The target is an ArnR1-like winged helix-turn-helix domain-containing protein from Nitrososphaerota, and the sequence used here may be a single domain of it. The site is a mostly helical surface with some adjoining loop residues, and the binder is a nanobody.

Target sequence: MKNRSRTEIISMILDSVSSGATKTKIMYRAYLSYAQLKDYLEFMEKNELVRHEDGTQVYRITEKGIKLMRLCEEVGDMITPTHGYELAKVSF

Starting nanobody: QGQLVESGGGLVQPGGSLRLSCADAGDTPMSWAMAWYRQAPGKERELVAKIFVDGLTKYADFVKGRFTISRDNAKSTLYLQMNSLKPEDTAMYYCARPVNFLSGNYYWGQGTRVTVSA

Here is the predicted structure of the unmutated complex.
């Protein structure tokens, strides 16, 4: 997806790792190239949104990551019509 | 994309109870906010209850105190416990999850019918 915002990609990665996921699973679920995933994971680990589970290939969401997902959900509620039909694209 | 399947609807007398279930049969994690909506004949679809990723819940004003939304992440199942049902609760009930939080669109189930009548 060439026109996804940084925030949208971060949220898709958080969704992908909410129950734990490998890099391959994250790439598949969030539609990312390896280069994109590498950059996002480095950024997200540095900011404590995800953590690499030691001794495994699994990434997991942190408490801070969950809080960020919740804030994203609230933003979506504020800008989303109540009837649920798809609208024009909205980017942050 | 997972498929959302509702169940648990039926015919019930006023004051009765029903428990609705919604399963996501796909391999998609059930981590984002999920919701129950309803649509009575001739009316717009309206939010009933919503549960957020962190377990916080919100309810429409007409529901407060009578319905409880819950989620079992281990079973990937969303529930709506409906107590003290009234005839005005008669509607098709849908579970929904957002396509993503920015698009304003939802993935919908096929719905389960709830009829409350004497």
């Amino acid at each position: 997806m060439k026109n996804r915002s940084r925030t949208e990609i971060i949220s898709m990665i958080l969704d992908s790792v909410s129950s734990g996921a490998t890099k391959t699973k994250i790439m598949y679920r969030a539609y990312l190239s390896y280069a994109q995933l590498k950059d996002y994971l480095e950024f997200m680990e540095k900011n404590e949104l995800v953590r690499h589970e030691d001794g495994t290939q699994v990434y997991r969401i942190t408490e801070k990551g969950i809080k960020l997902m919740r804030l994203c959900e609230e933003v979506g509620d504020m800008i989303t019509p109540t009837h649920g039909y798809e609208l024009a694209k909205v980017s942050f | 994309q997972g498929q959302l399947v509702e169940s648990g609807g039926g015919l019930v007398q006023p004051g009765g109870s029903l428990r609705l279930s919604c399963a996501d049969a796909g391999d998609t994690p059930m981590s984002w906010a999920m919701a129950w909506y309803r649509q009575a004949p001739g009316k717009e679809r309206e939010l009933v209850a919503k549960i957020f990723v962190d377990g916080l819940t919100k309810y429409a004003d007409f529901v407060k105190g009578r319905f409880t939304i819950s989620r079992d992440n281990a079973k990937s199942t969303l529930y709506l416990q409906m107590n003290s049902l009234k005839p005005e609760d008669t509607a098709m009930y849908y579970c929904a999850r957002p396509v993503n939080f920015l698009s304003g669109n939802y993935y919908w189930g096929q719905g389960t019918r709830v009829t409350v009548s004497a």

Residues are numbered sequentially along each chain, not by an antibody scheme. All structures here are predicted, and every outcome comes from scoring their interfaces, not from measurement.

The first mutant, M30S + F101A, ranks far higher than the start, which has no reliable placement on the target. Ser30 in CDR1 hydrogen-bonds to the target's Asp15, while Ala101 in CDR3 brushes target residues Cys72, Glu73 and Gly76. Smaller side chains may let the loops settle against the helices, though neither change can be credited alone. Both carry forward.

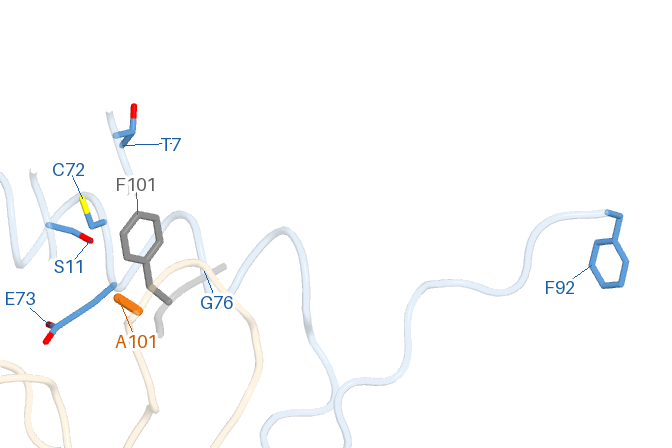
F101A near target Cys72, Glu73 and Gly76, with the old side chain gray, the new one orange and target residues blue. These views use one predicted model apiece and draw its polar contacts as dashes; the description keeps to bonds found in a majority of the models.

V53I + L102P ranks far lower than the best design so far. In CDR2, Val53 lies against target Met69, Arg70 and Glu73, with a backbone hydrogen bond to Glu73. The mutant shifts, leaving Ile53 against target Ser18 and Ile66. In CDR3, Pro102 trades leucine's contacts with target Thr7, Cys72 and Val75 for Glu8 and Ser11. Either change could be responsible.

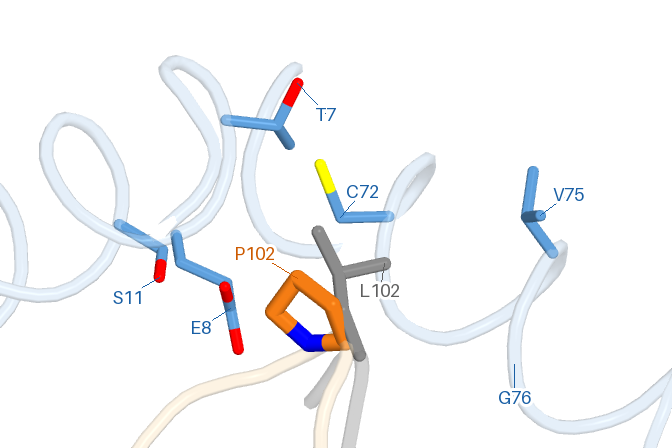
L102P among target Thr7, Glu8, Ser11, Cys72 and Val75.

V53Y alone is far inferior by the score. The nanobody moves, and Tyr53 meets target Ser18, Ser19 and Ile61, hydrogen-bonding to the Ser18 backbone. Binder Ser30 and Ser31 lose their bonds to target Asp15, although other contacts form. The ring is probably too large for valine's place.

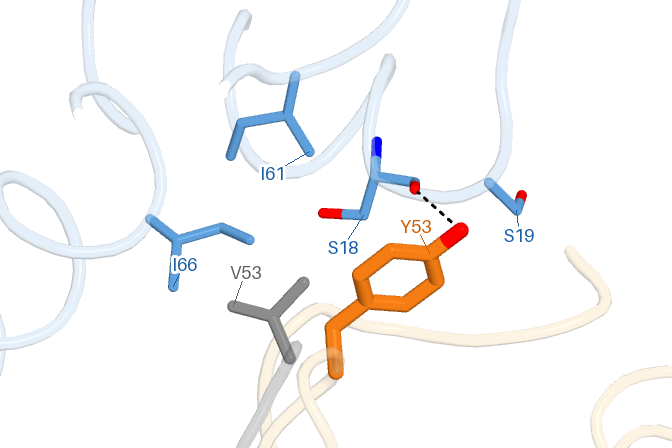
V53Y near target Ser18, Ser19, Ile61 and Ile66, with the old binder laid onto the new pose.

W32G ranks higher. Trp32 in CDR1 spans target Ser11, Asp15, Met69, Cys72 and Glu73, whereas glycine hardly reaches the surface. The pose adjusts, however, so that binder Lys58 forms a salt bridge with target Asp77 and framework Glu44 meets target His83. Removing bulk may allow a better overall fit, even at the cost of local contacts. W32G joins the best design so far.

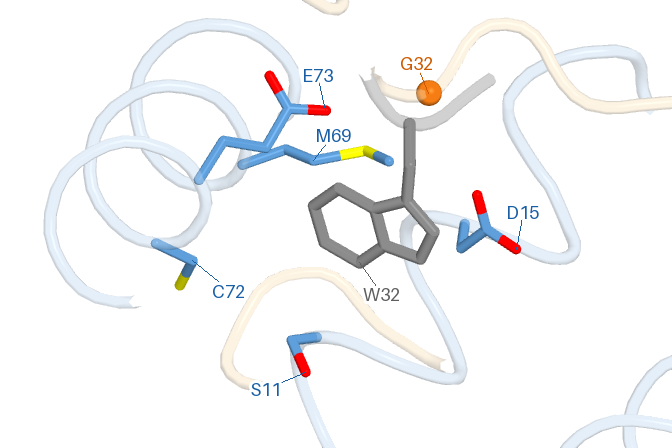
W32G beside target Ser11, Asp15, Met69, Cys72 and Glu73.

With D54W + A101Y, the design ranks far lower and cannot be placed reliably. Asp54 in CDR2 had formed a salt bridge with target Arg70, and binder Ala101 had rested against target Cys72 and Glu73. Lost charge pairing and crowding are both plausible causes.

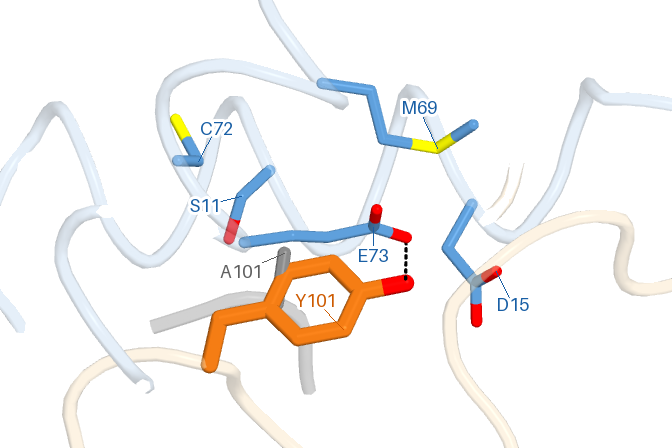
A101Y with target Met69, Cys72 and Glu73.

S31P is inferior by the score. Ser31 in CDR1 hydrogen-bonds to target Ser19 and, through its backbone, to target Ser18, while proline merely leans on Ser18. Proline has neither a hydroxyl nor a backbone NH, which probably suits this polar patch poorly.

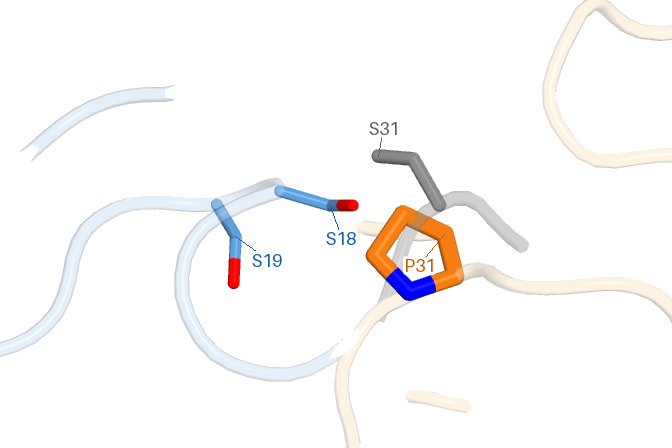
S31P next to target Ser18 and Ser19.

G104F ranks lower. Gly104 in CDR3 grazes target Thr80 and Pro81, and phenylalanine makes fuller contact with target Thr80 and Leu87. These contacts do not explain the drop, though the loop may need glycine's flexibility.

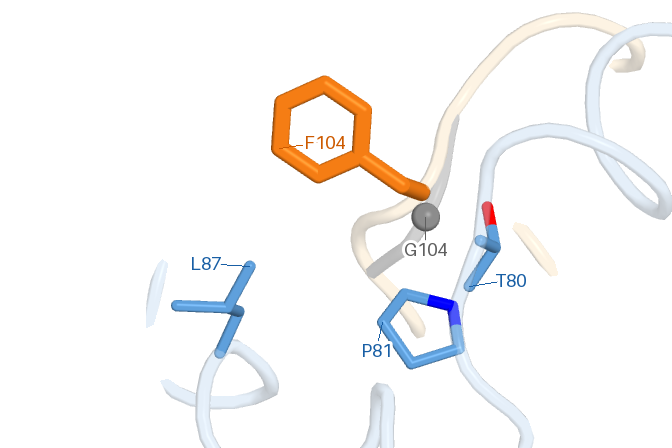
G104F with target Thr80, Pro81 and Leu87.

F52R + N100D ranks far lower, and the nanobody finds no convincing position. In the best design so far, Phe52 in CDR2 rests against target Arg70 and Glu73, and Asn100 in CDR3 against target Met12. The new arginine may be repelled by target Arg70, and a charged aspartate may sit poorly beside the nonpolar methionine, but neither change is tested alone.

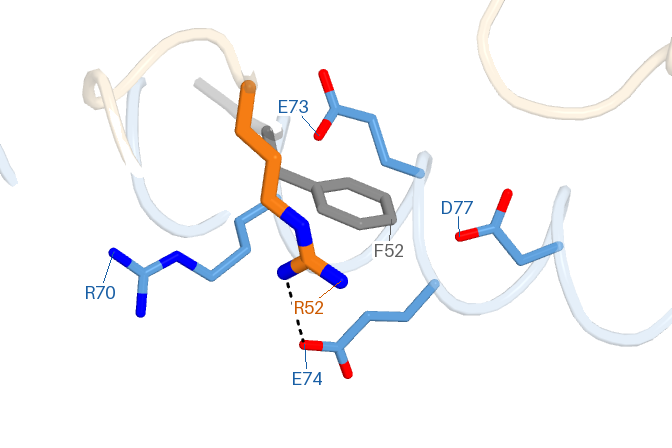
F52R near target Arg70, Glu73, Glu74 and Asp77.

The K50T mutant ranks lower. Lys50 in CDR2 forms a salt bridge with target Asp77, which the short, neutral threonine scarcely reaches. This single change suggests that the charge pair is useful.

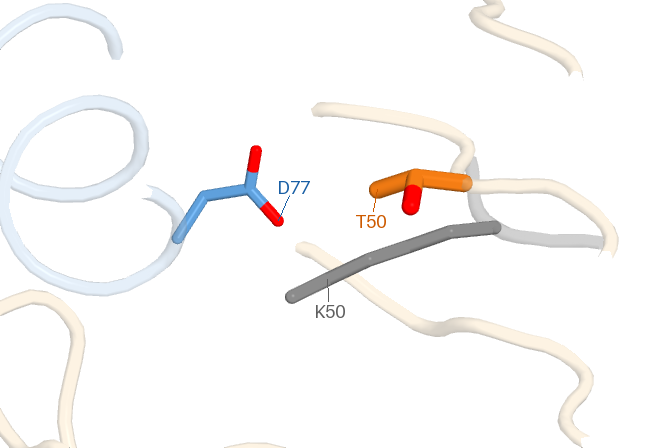
K50T and target Asp77.

G32K + D54W is far inferior by the score, and no dependable pose emerges. It puts a long side chain at binder position 32, where trimming had helped, and removes the carboxylate that paired with target Arg70. The two effects cannot be separated.

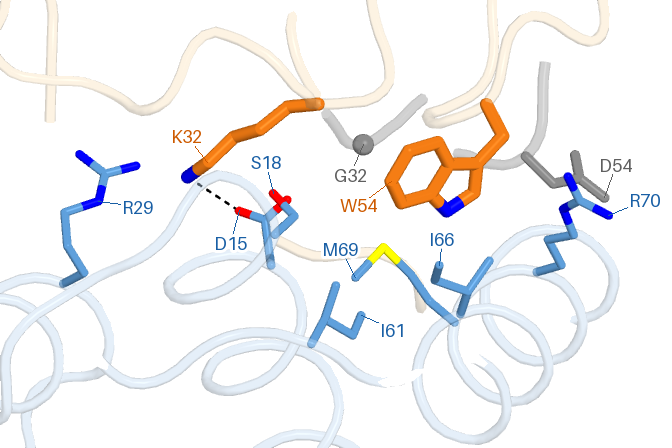
G32K + D54W among target Asp15, Ser18, Met69 and Arg70.

T28I ranks about level with the best design so far and is not kept. Both residues at this CDR1 position lie against target Arg29, and Ile28 adds a backbone hydrogen bond to it. The similar branched shapes seem to serve equally well.

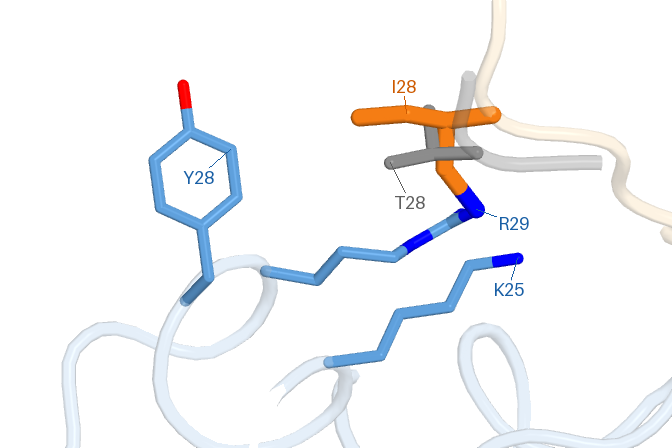
T28I near target Lys25, Tyr28 and Arg29.

V53L ranks far lower. Leu53 keeps target Met69 and reaches Ile66, but loses Arg70 and Glu73. As the pose shifts, CDR3 gains hydrogen bonds to target Asp77 and Thr80, while CDR1 loses bonds to target Asp15 and Ser18. Even a modestly longer side chain appears to unseat the nanobody here.

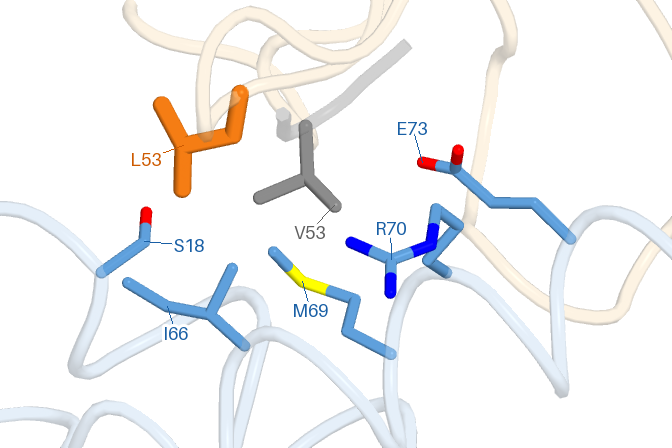
V53L among target Ile66, Met69, Arg70 and Glu73.

S30E + L102T is inferior by the score. Binder Glu30 loses serine's hydrogen bond to target Asp15, whose like charge may repel it. Binder Leu102 covers target Thr7, Glu8, Ser11, Cys72 and Val75, but the smaller, more polar threonine retains only Cys72. Either loss could matter.

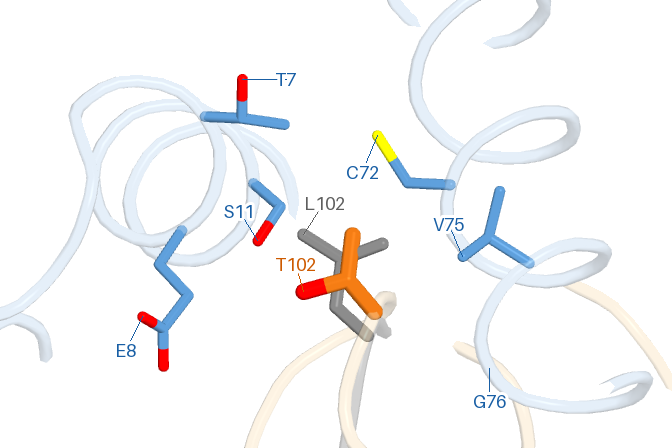
L102T with target Thr7, Glu8, Ser11, Cys72 and Val75.

V53T + L102V ranks lower. Thr53, shaped much like valine, keeps the backbone hydrogen bond to target Glu73 and adds a side-chain bond, yet loses target Arg70. Binder Val102 reaches only Glu8 and Cys72 on the target. The extra polar contact apparently does not offset the reduced packing.

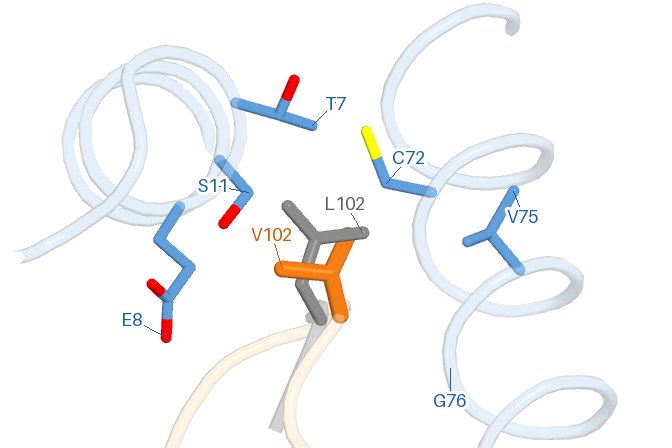
L102V beside target Thr7, Glu8, Cys72 and Val75.

For S30I + N100P, the rank is far lower. Ile30 has no lasting target contact, so the bond to target Asp15 is gone. In CDR3, Pro100 keeps asparagine's contact with target Met12 and adds Ser11. The pose moves, breaking the salt bridge between binder Lys58 and target Asp77. The missing hydroxyl, a stiffer loop or both may be the cause.

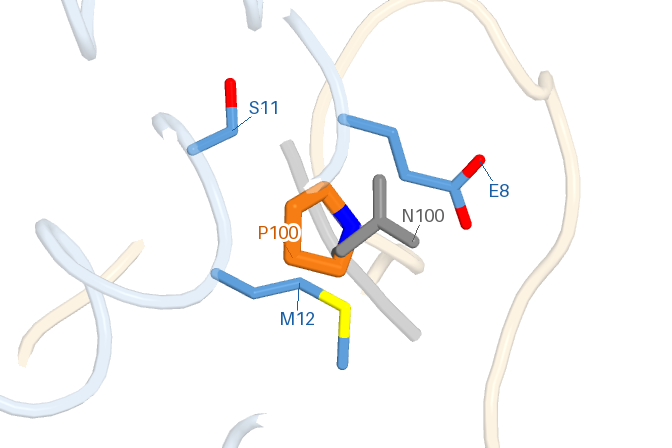
N100P near target Glu8, Ser11 and Met12.

G32A + F52L is far inferior by the score, with no trustworthy placement. Phe52 in CDR2 had lain against target Arg70 and Glu73. Leucine may be a poor substitute for that flat ring, or even a methyl group may be too much at binder position 32.

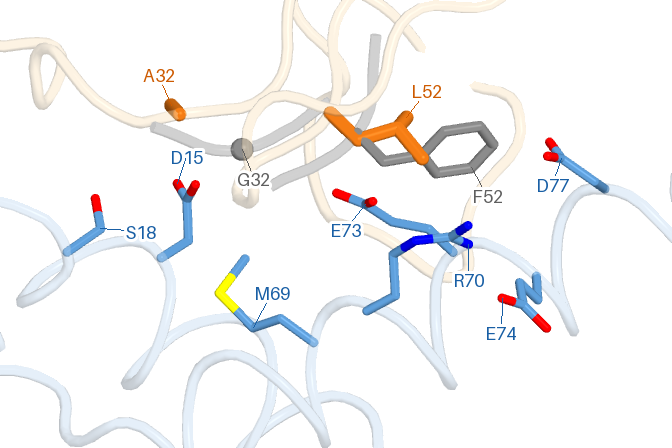
G32A + F52L with target Asp15, Met69, Arg70 and Glu73.

G32P + A101R ranks far lower. Binder Arg101 gains salt bridges with target Asp15 and Glu73, while Pro32 only skims Glu73. Meanwhile, binder Ser31 loses its backbone bond to target Ser18, and binder Lys58 its pairing with target Asp77. New salt bridges do not guarantee a better interface.

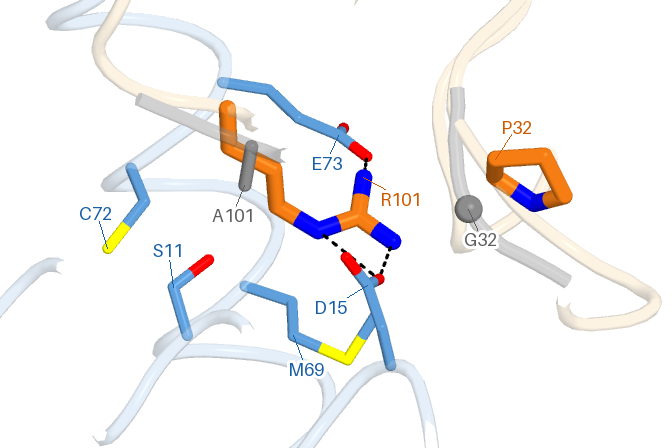
G32P + A101R among target Asp15, Met69, Cys72 and Glu73.

L102W is inferior by the score. Tryptophan retains target Thr7, Cys72 and Val75 but loses Glu8 and Ser11. Its rigid ring seems to fit this patch less closely than leucine does.

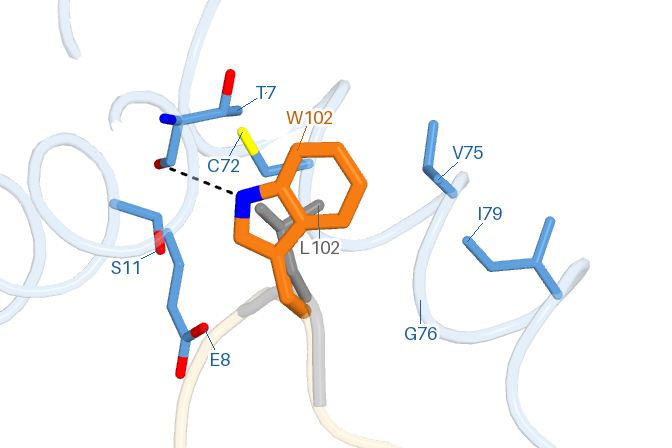
L102W with target Thr7, Glu8, Ser11, Cys72 and Val75.

S31N + L56D ranks higher. Binder Asn31 keeps the backbone hydrogen bond to target Ser18 and adds a bond to that residue's backbone. Serine's bond to target Ser19 goes, but the backbone of binder Pro29 now bonds there. In CDR2, Asp56 preserves leucine's contact with target Arg70 and adds a salt bridge. Either change may supply the gain, and both are kept.

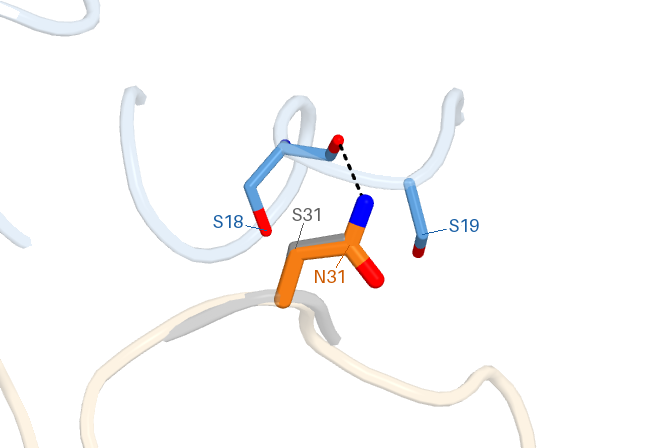
S31N beside target Ser18 and Ser19.

The best design overall is therefore M30S + S31N + W32G + L56D + F101A. It ranks far higher than the start, and its interface is predicted with confidence.

Final nanobody: QGQLVESGGGLVQPGGSLRLSCADAGDTPSNGAMAWYRQAPGKERELVAKIFVDGDTKYADFVKGRFTISRDNAKSTLYLQMNSLKPEDTAMYYCARPVNALSGNYYWGQGTRVTVSA

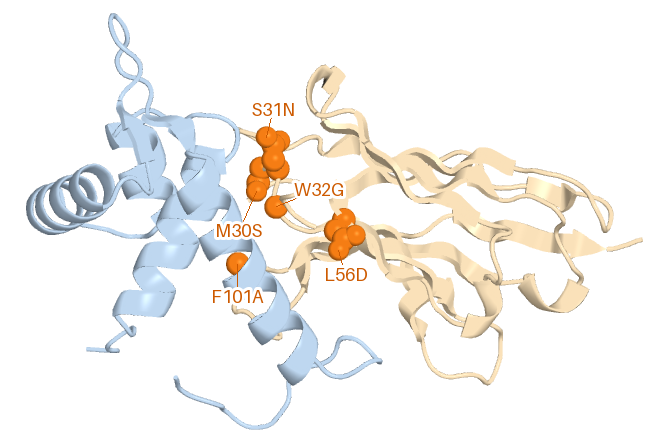
The whole final complex, with the target pale blue, the binder pale orange and side chains that differ from the start as orange spheres.

Against this target, the predictions favor closely fitted nonpolar side chains surrounded by polar partners. Binder Val53 is the clearest case: it sits against target Met69, Arg70 and Glu73, and both leucine and tyrosine rank far lower. Leu102 is preferred for the target patch around Thr7, Cys72 and Val75. Binder Phe52 adds an aromatic contact, though it is never changed alone.

The modelled interface also favors complementary charges, with binder Lys50 and Lys58 facing target Asp77, and binder Asp54 and Asp56 facing target Arg70. In CDR1, it favors small hydrogen-bonding residues, Ser30 and Asn31, against target Asp15, Ser18 and Ser19, while binder position 28 accepts threonine or isoleucine.

For better predicted binding, keep glycine at binder positions 32 and 104 and, on the evidence of paired changes only, alanine at 101. Avoid proline at 31, larger side chains at 53 or 102, and loss of the lysine at 50.